# Shaping a nanobody against a PqqD family protein

The target is a PqqD family protein from Acidobacteriota, possibly a single domain of it.

Target sequence: MYEVSTGVRSTRNEDGGIVLDIDHGQMFRLNPVGALILESLAKGSTETEIAKEISRQYSISEEMAAADVREFLGSLEQHKLVRAQQREKVS

The site joins a strand (Q26 to L30), the loop residue N31 and a mostly helical surface that includes V33, Y58, D68, E71, F72 and H79. The binder is a nanobody, numbered sequentially rather than by an antibody scheme.

Starting nanobody: EVQLVESGGGLVQAGGSLRLSCVASGILSTMSEIAWYRQPPGNERDWVATIFLSIIKYADSVKGRFTVSRDNAKNTLYLQMNSLEPEDTATYYCWDLFAGIWGQGTLVTVSS

Backbone model:
Amino acid sequence: MYEVSTGVRSTRNEDGGIVLDIDHGQMFRLNPVGALILESLAKGSTETEIAKEISRQYSISEEMAAADVREFLGSLEQHKLVRAQQREKVS
Amino acid sequence: EVQLVESGGGLVQAGGSLRLSCVASGILSTMSEIAWYRQPPGNERDWVATIFLSIIKYADSVKGRFTVSRDNAKNTLYLQMNSLEPEDTATYYCWDLFAGIWGQGTLVTVSS
């Protein structure tokens, strides 16, 4: 499961979102779908829950939405905007 | 740092086909909404098509004639343009929302 990286701040509005990577001095733009994914992750939603919401809002299958969510989060990880939780468990 | 390079433009007769490519030096299709825009001579840039993950949208003027696809392994976005008309004459640009950058454009000229 991914979590938002320390030092990353984001905002969301009707047109999408902005992500600030304070530690690396970078700003990224997100469309409405990407902003929804990142905000939901920050609020503690699981990837499965996020995929269901995407499937509902954009009329794509849950399987397709799940693949999309995984691909998007992987891309954010490559930019160090999110990180994978390794063997740690949150109690 | 991401750079976008469009290619595949040229001169084609009306009714013909072209395939444009947009190659990224970074992560193109895995993080961002990527779009094709076109700028007809003497006019503003017009939206053509958008792809974000599995979600693809087209402008009404190109639906059924243009198809967007991508190859993640090559960091490449394609625009297949069929049944070309003189009104499709424009410089075609690739746009990466996440990085906030444009490519330099590739010129398509459709002769009558």

All structures and binding effects here are computed predictions, not laboratory measurements. Each mutant is compared with the template, the best design so far. Replacements are always in the binder, and target residues are marked as such.

## 1. F52L+L53M

Problem: Does F52L+L53M reduce predicted binding?

Solution: Yes, sharply. In the template's CDR2, F52 rests against target N31, V33 and F72, and L53 against target D68 and E71. The mutant has no reliable pose. Losing the aromatic ring or the branched leucine may spoil the fit.

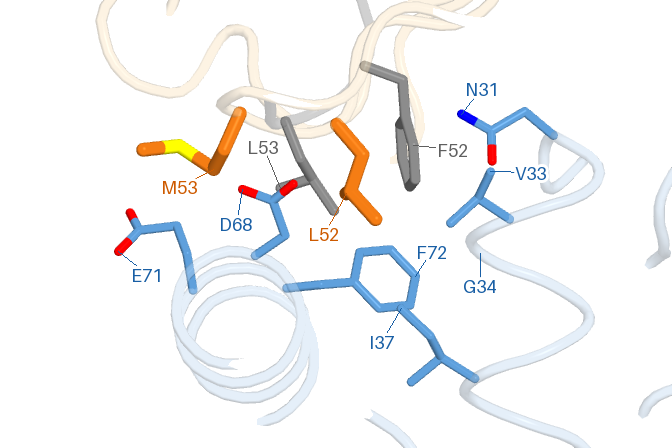
F52L+L53M near target V33, D68 and F72, with old side chains gray, new ones orange and target residues blue. The close-ups each come from a single predicted structure, whose polar contacts are dashed; the discussion ignores those that don't recur across predictions.

## 2. I55F+F98M

Problem: Would I55F+F98M strengthen the modelled grip?

Solution: Yes, greatly, and this becomes the template. In CDR2, F55 keeps isoleucine's contacts with target V33 and Y58 and also reaches I60. In CDR3, M98 retains target F28, L30 and the backbone hydrogen bond to R29, but gives up L76, H79 and L81. The larger ring at 55 plausibly supplies the gain, though neither replacement is tested alone.

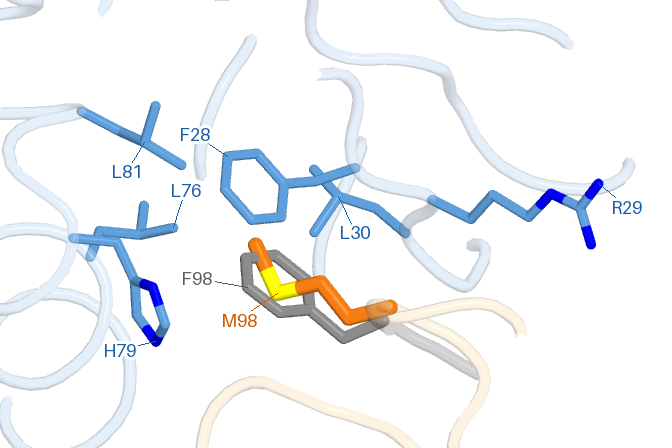
F98M beside target F28, R29 and L30.

## 3. M31V+L53K

Problem: Does M31V+L53K tend to improve or spoil predicted binding?

Solution: It spoils it badly, leaving no dependable pose. M31, in CDR1, lies against target F72, S75, L76 and H79, and valine has less reach. Lysine might seem suited to target D68 and E71, but L53 also touches the nonpolar target F72.

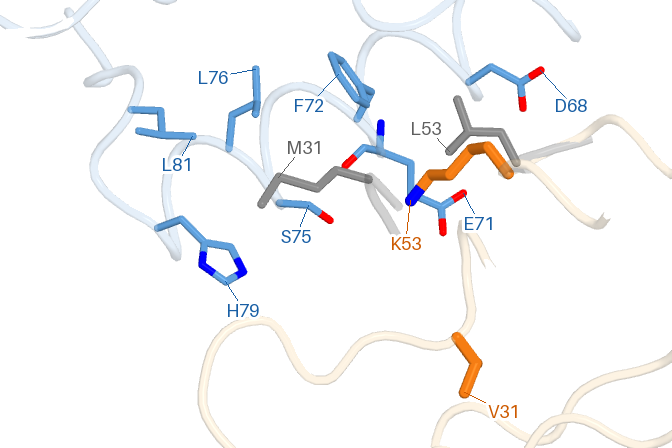
M31V+L53K overlaid on the template's pose, near target D68, F72 and L76.

## 4. L53Y+F55G

Problem: In the model, does L53Y+F55G tighten or loosen the complex?

Solution: It loosens it severely, and the pose becomes uncertain. Glycine removes the side chain covering target V33, Y58 and I60, while tyrosine may crowd the helix at target E71.

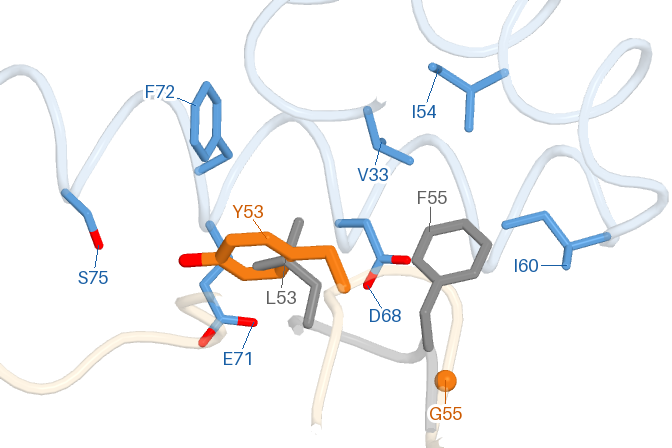
L53Y+F55G overlaid on the template's pose, near target V33, I60 and E71.

## 5. F52L+S54R

Problem: In what direction, if any, would F52L+S54R move predicted binding?

Solution: Steeply downward, with no convincing pose. CDR2's small S54 touches target M64 and hydrogen-bonds to D68 through both backbone and side chain. Arginine may be too bulky there, and the F52 ring is gone too.

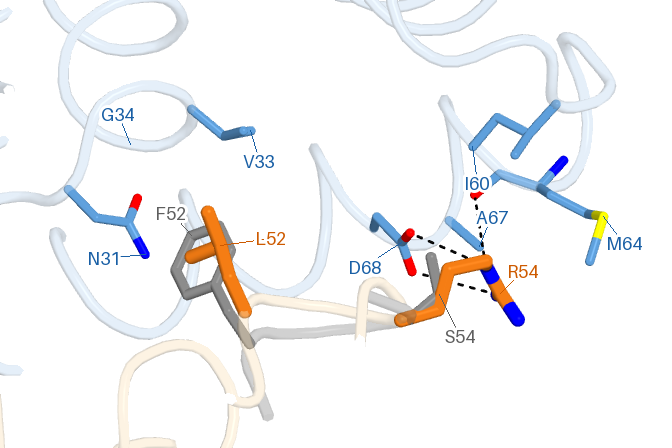
F52L+S54R near target V33, M64 and D68.

## 6. I27E+M31N+L53I+F55W

Problem: With I27E+M31N+L53I+F55W, does the modelled binder hold on any differently?

Solution: Yes, it loses much of its hold and has no settled pose. CDR1's I27 only grazes target Q78, so likelier causes are polar asparagine facing target F72 and L76, or the reshaped CDR2 side chains.

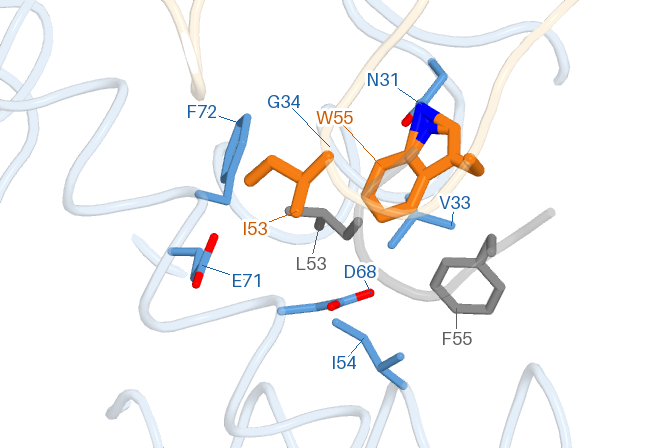
L53I and F55W near target V33, E71 and F72.

## 7. L53I+W95R+L97R+G100T

Problem: Does L53I+W95R+L97R+G100T reduce computed binding?

Solution: Yes, heavily, and no trustworthy pose emerges. In CDR3, L97 lies along target R29, L30 and N31, while W95 and G100 just brush R29. The new arginines could repel that positive residue, although L53I is also a suspect.

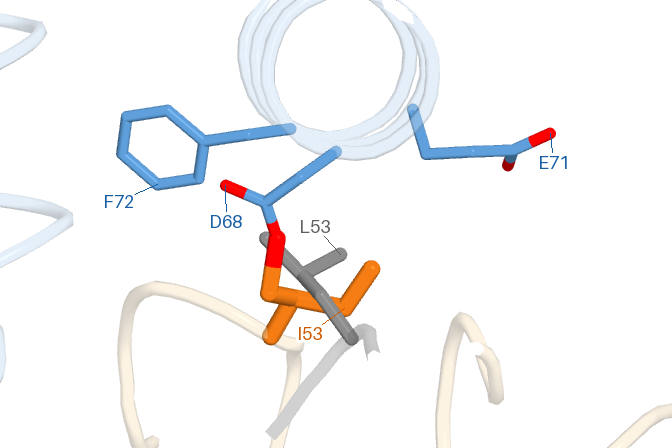
L53I beside target D68, E71 and F72.

## 8. S29L+L97Y

Problem: Would S29L+L97Y strengthen the predicted grip?

Solution: No, it stays roughly where it was, so the template stands. Y97 keeps leucine's contacts and adds a backbone hydrogen bond to target R29, but M98 loses target L30. CDR1 position 29 makes no lasting contact either way.

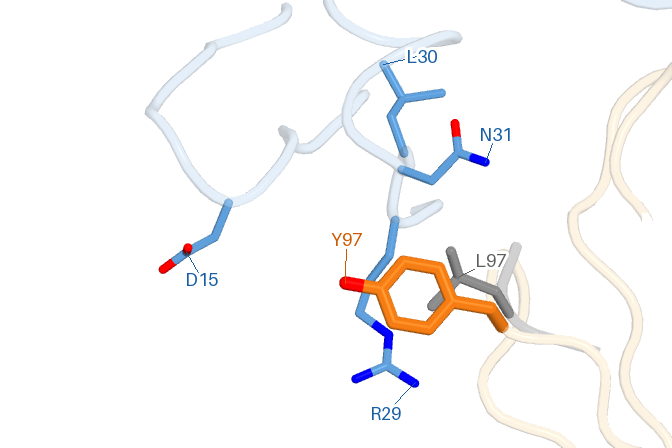
L97Y beside target R29, L30 and N31.

## 9. M31H+M98Q

Problem: Does M31H+M98Q tend to improve or spoil modelled binding?

Solution: It spoils it considerably. H31 keeps methionine's contacts and adds hydrogen bonds to target S75. Q98 still touches target F28 but loses L30, and the backbone pairing with target R29 gives way to a side-chain bond. Burying polar groups on this oily surface may cost more than new bonds repay.

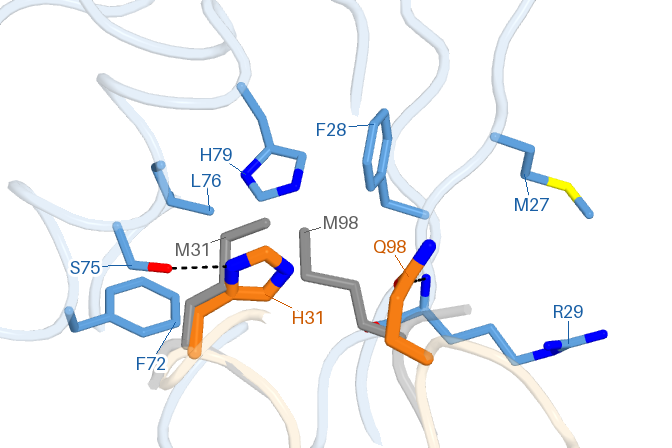
M31H+M98Q near target F28, R29 and S75.

## 10. M31R+L97P

Problem: Does M31R+L97P tighten or loosen the computed complex?

Solution: It loosens it. R31 abandons target F72, S75, L76 and H79 for E71. Proline scarcely reaches target R29 and loses L30 and N31. Both positions shed packing, which probably explains the decline.

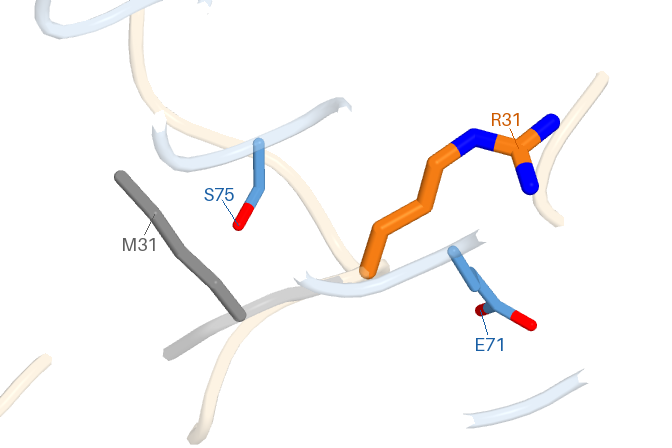
M31R near target E71 and S75, with the old binder overlaid on the new pose.

## 11. M31Y+E33S

Problem: Which way, if any, would M31Y+E33S move predicted binding?

Solution: Far downward, without a credible pose. Tyrosine may overfill the space by target F72 and L76, and serine is probably too short to keep the hydrogen bond from CDR1's E33 to target N31.

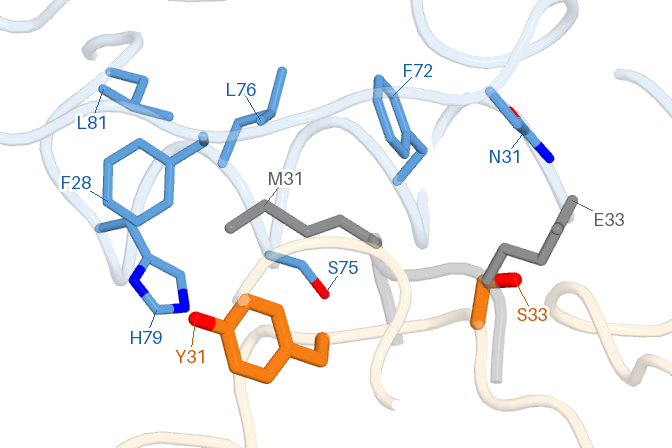
M31Y+E33S overlaid on the template's pose, near target N31, F72 and L76.

## 12. T30S+M31I

Problem: If we swap in T30S+M31I, does the predicted hold change?

Solution: Yes, it holds better and becomes the template. I31 keeps target F72, S75 and L76, trading H79 for E71, while binder L28 gains target L76. In CDR1, S30 loses threonine's hydrogen bond to target S75. Isoleucine may offer a firmer nonpolar fit, but the contacts alone do not explain the gain.

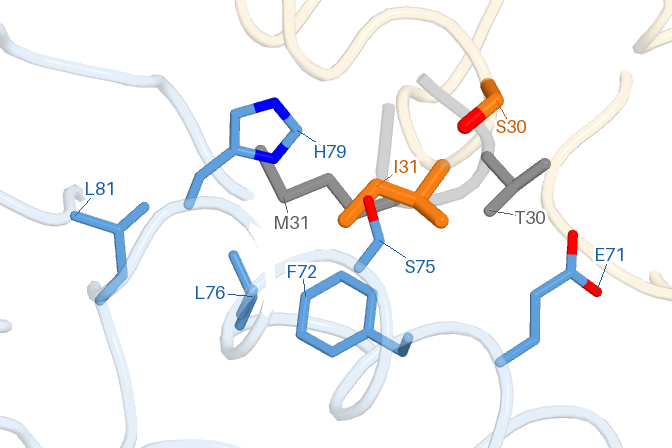
T30S+M31I near target E71, S75 and L76.

## 13. L28S+A99R

Problem: Does L28S+A99R reduce modelled binding?

Solution: Yes, drastically, leaving the pose unresolved. Serine removes the CDR1 leucine that nestles against target F28, L76 and H79, possibly opening a gap. In CDR3, arginine replaces an alanine that skims the positive target R29.

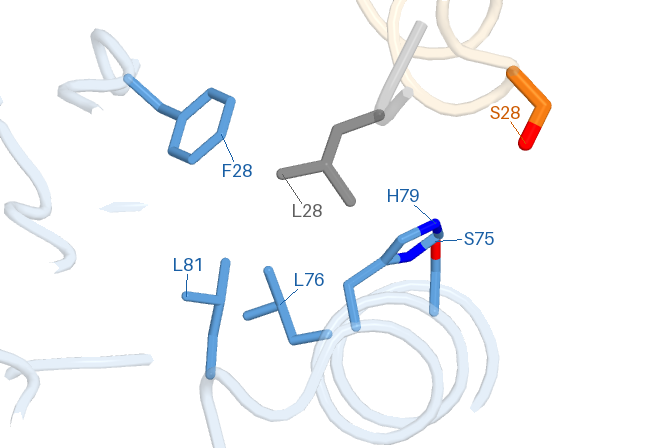
L28S overlaid on the template's pose, near target F28, L76 and H79.

## 14. L28F+I31V+F52L+S54R

Problem: Would L28F+I31V+F52L+S54R strengthen the computed grip?

Solution: No, it weakens it greatly, and no clear pose forms. Position 28 grows and position 31 shrinks beside target L76. F52L+S54R already fares badly in mutant 5, so those CDR1 replacements cannot be judged separately.

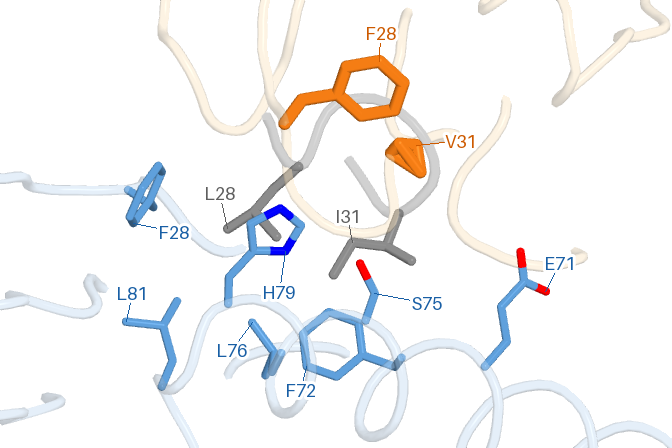
L28F and I31V overlaid on the template's pose, near target F72, L76 and H79.

## 15. L28S+S29L+M98F+A99R

Problem: Does L28S+S29L+M98F+A99R tend to improve or spoil predicted binding?

Solution: It improves it, giving a new template. F98 keeps target F28 and the R29 backbone pairing, and adds L30, H79 and L81. S28's backbone hydrogen-bonds to target H79, R99 leans on target F28, and S30 now bonds to target E71.

Compared with mutant 13, S29L+M98F rescues L28S+A99R. Since L29 makes no steady contact, the likely explanation is that F98 fills space vacated by binder L28.

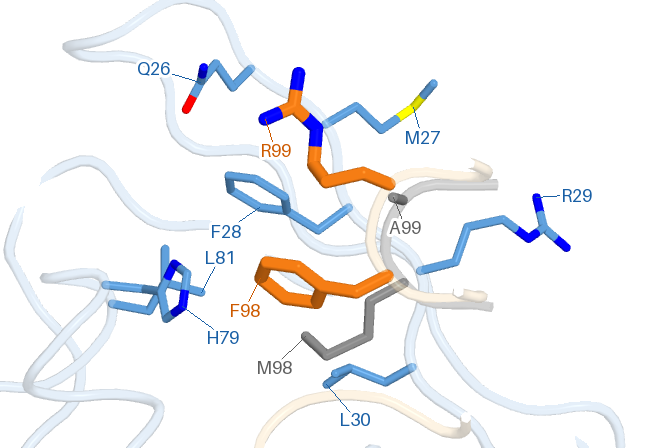
M98F and A99R near target F28, L30 and H79.

## 16. L97M+F98W

Problem: In the model, does L97M+F98W tighten or loosen the complex?

Solution: Neither, and the template stays. M97 reproduces leucine's contacts. W98 keeps target F28, L30, L81 and the R29 pairing, though it and I27 lose target H79. Both positions appear to tolerate other large nonpolar side chains.

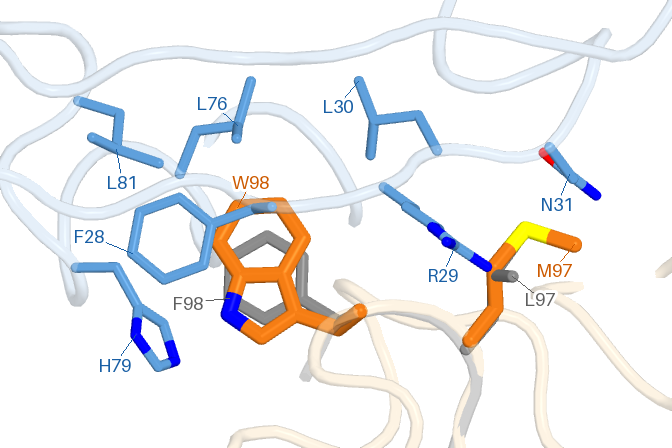
L97M+F98W near target F28, R29 and L30.

## 17. I27T+S54R+F55Y+L97V

Problem: In what direction, if any, would I27T+S54R+F55Y+L97V move predicted binding?

Solution: Sharply downward. R54 replaces serine's hydrogen bonds to target D68 with a salt bridge, and Y55 also bonds to D68. But V97 loses target L30 and N31, and T27, S28 and F98 all retreat from target H79. The new polar contacts seem unable to offset these losses.

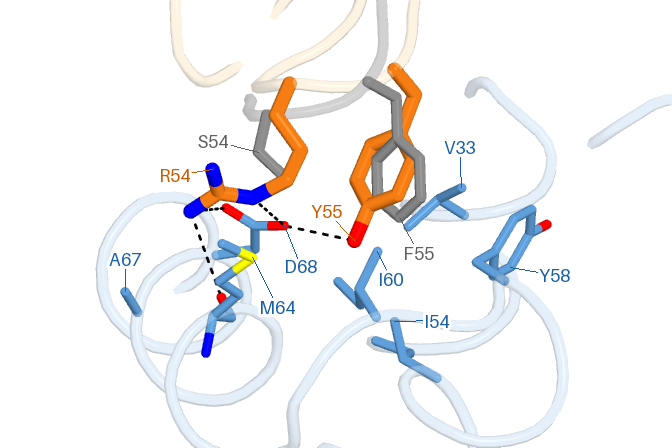
S54R and F55Y near target Y58, M64 and D68.

## What this target wants

Mutant 15 is the best design, predicted to bind far better than the start. It carries L28S+S29L+T30S+M31I+I55F+A99R, with F98 restored.

Final nanobody: EVQLVESGGGLVQAGGSLRLSCVASGISLSISEIAWYRQPPGNERDWVATIFLSFIKYADSVKGRFTVSRDNAKNTLYLQMNSLEPEDTATYYCWDLFRGIWGQGTLVTVSS

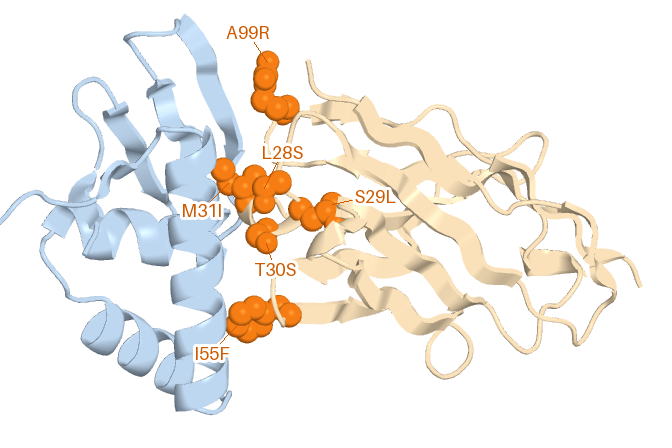
The final complex, with the target pale blue, the binder pale orange and side chains that differ from the start as orange spheres.

The predictions favor nonpolar packing edged with hydrogen bonds. In CDR2, that means phenylalanines at 52 and 55 around target V33, leucine at 53 against target F72, and serine at 54 bonding to target D68. In CDR1, they favor isoleucine at 31 against target L76 and H79, with S30 bonding to target E71 and E33 to target N31. Along the target strand, CDR3 does best with a sizeable side chain at 97 and a large nonpolar one at 98 whose backbone pairs with target R29.

They argue against replacing F52, L53 or S54, placing polar or charged residues at 31, shortening 97, or shrinking 28 without a ring at 98. Because replacements always come in groups, these are trends rather than isolated effects.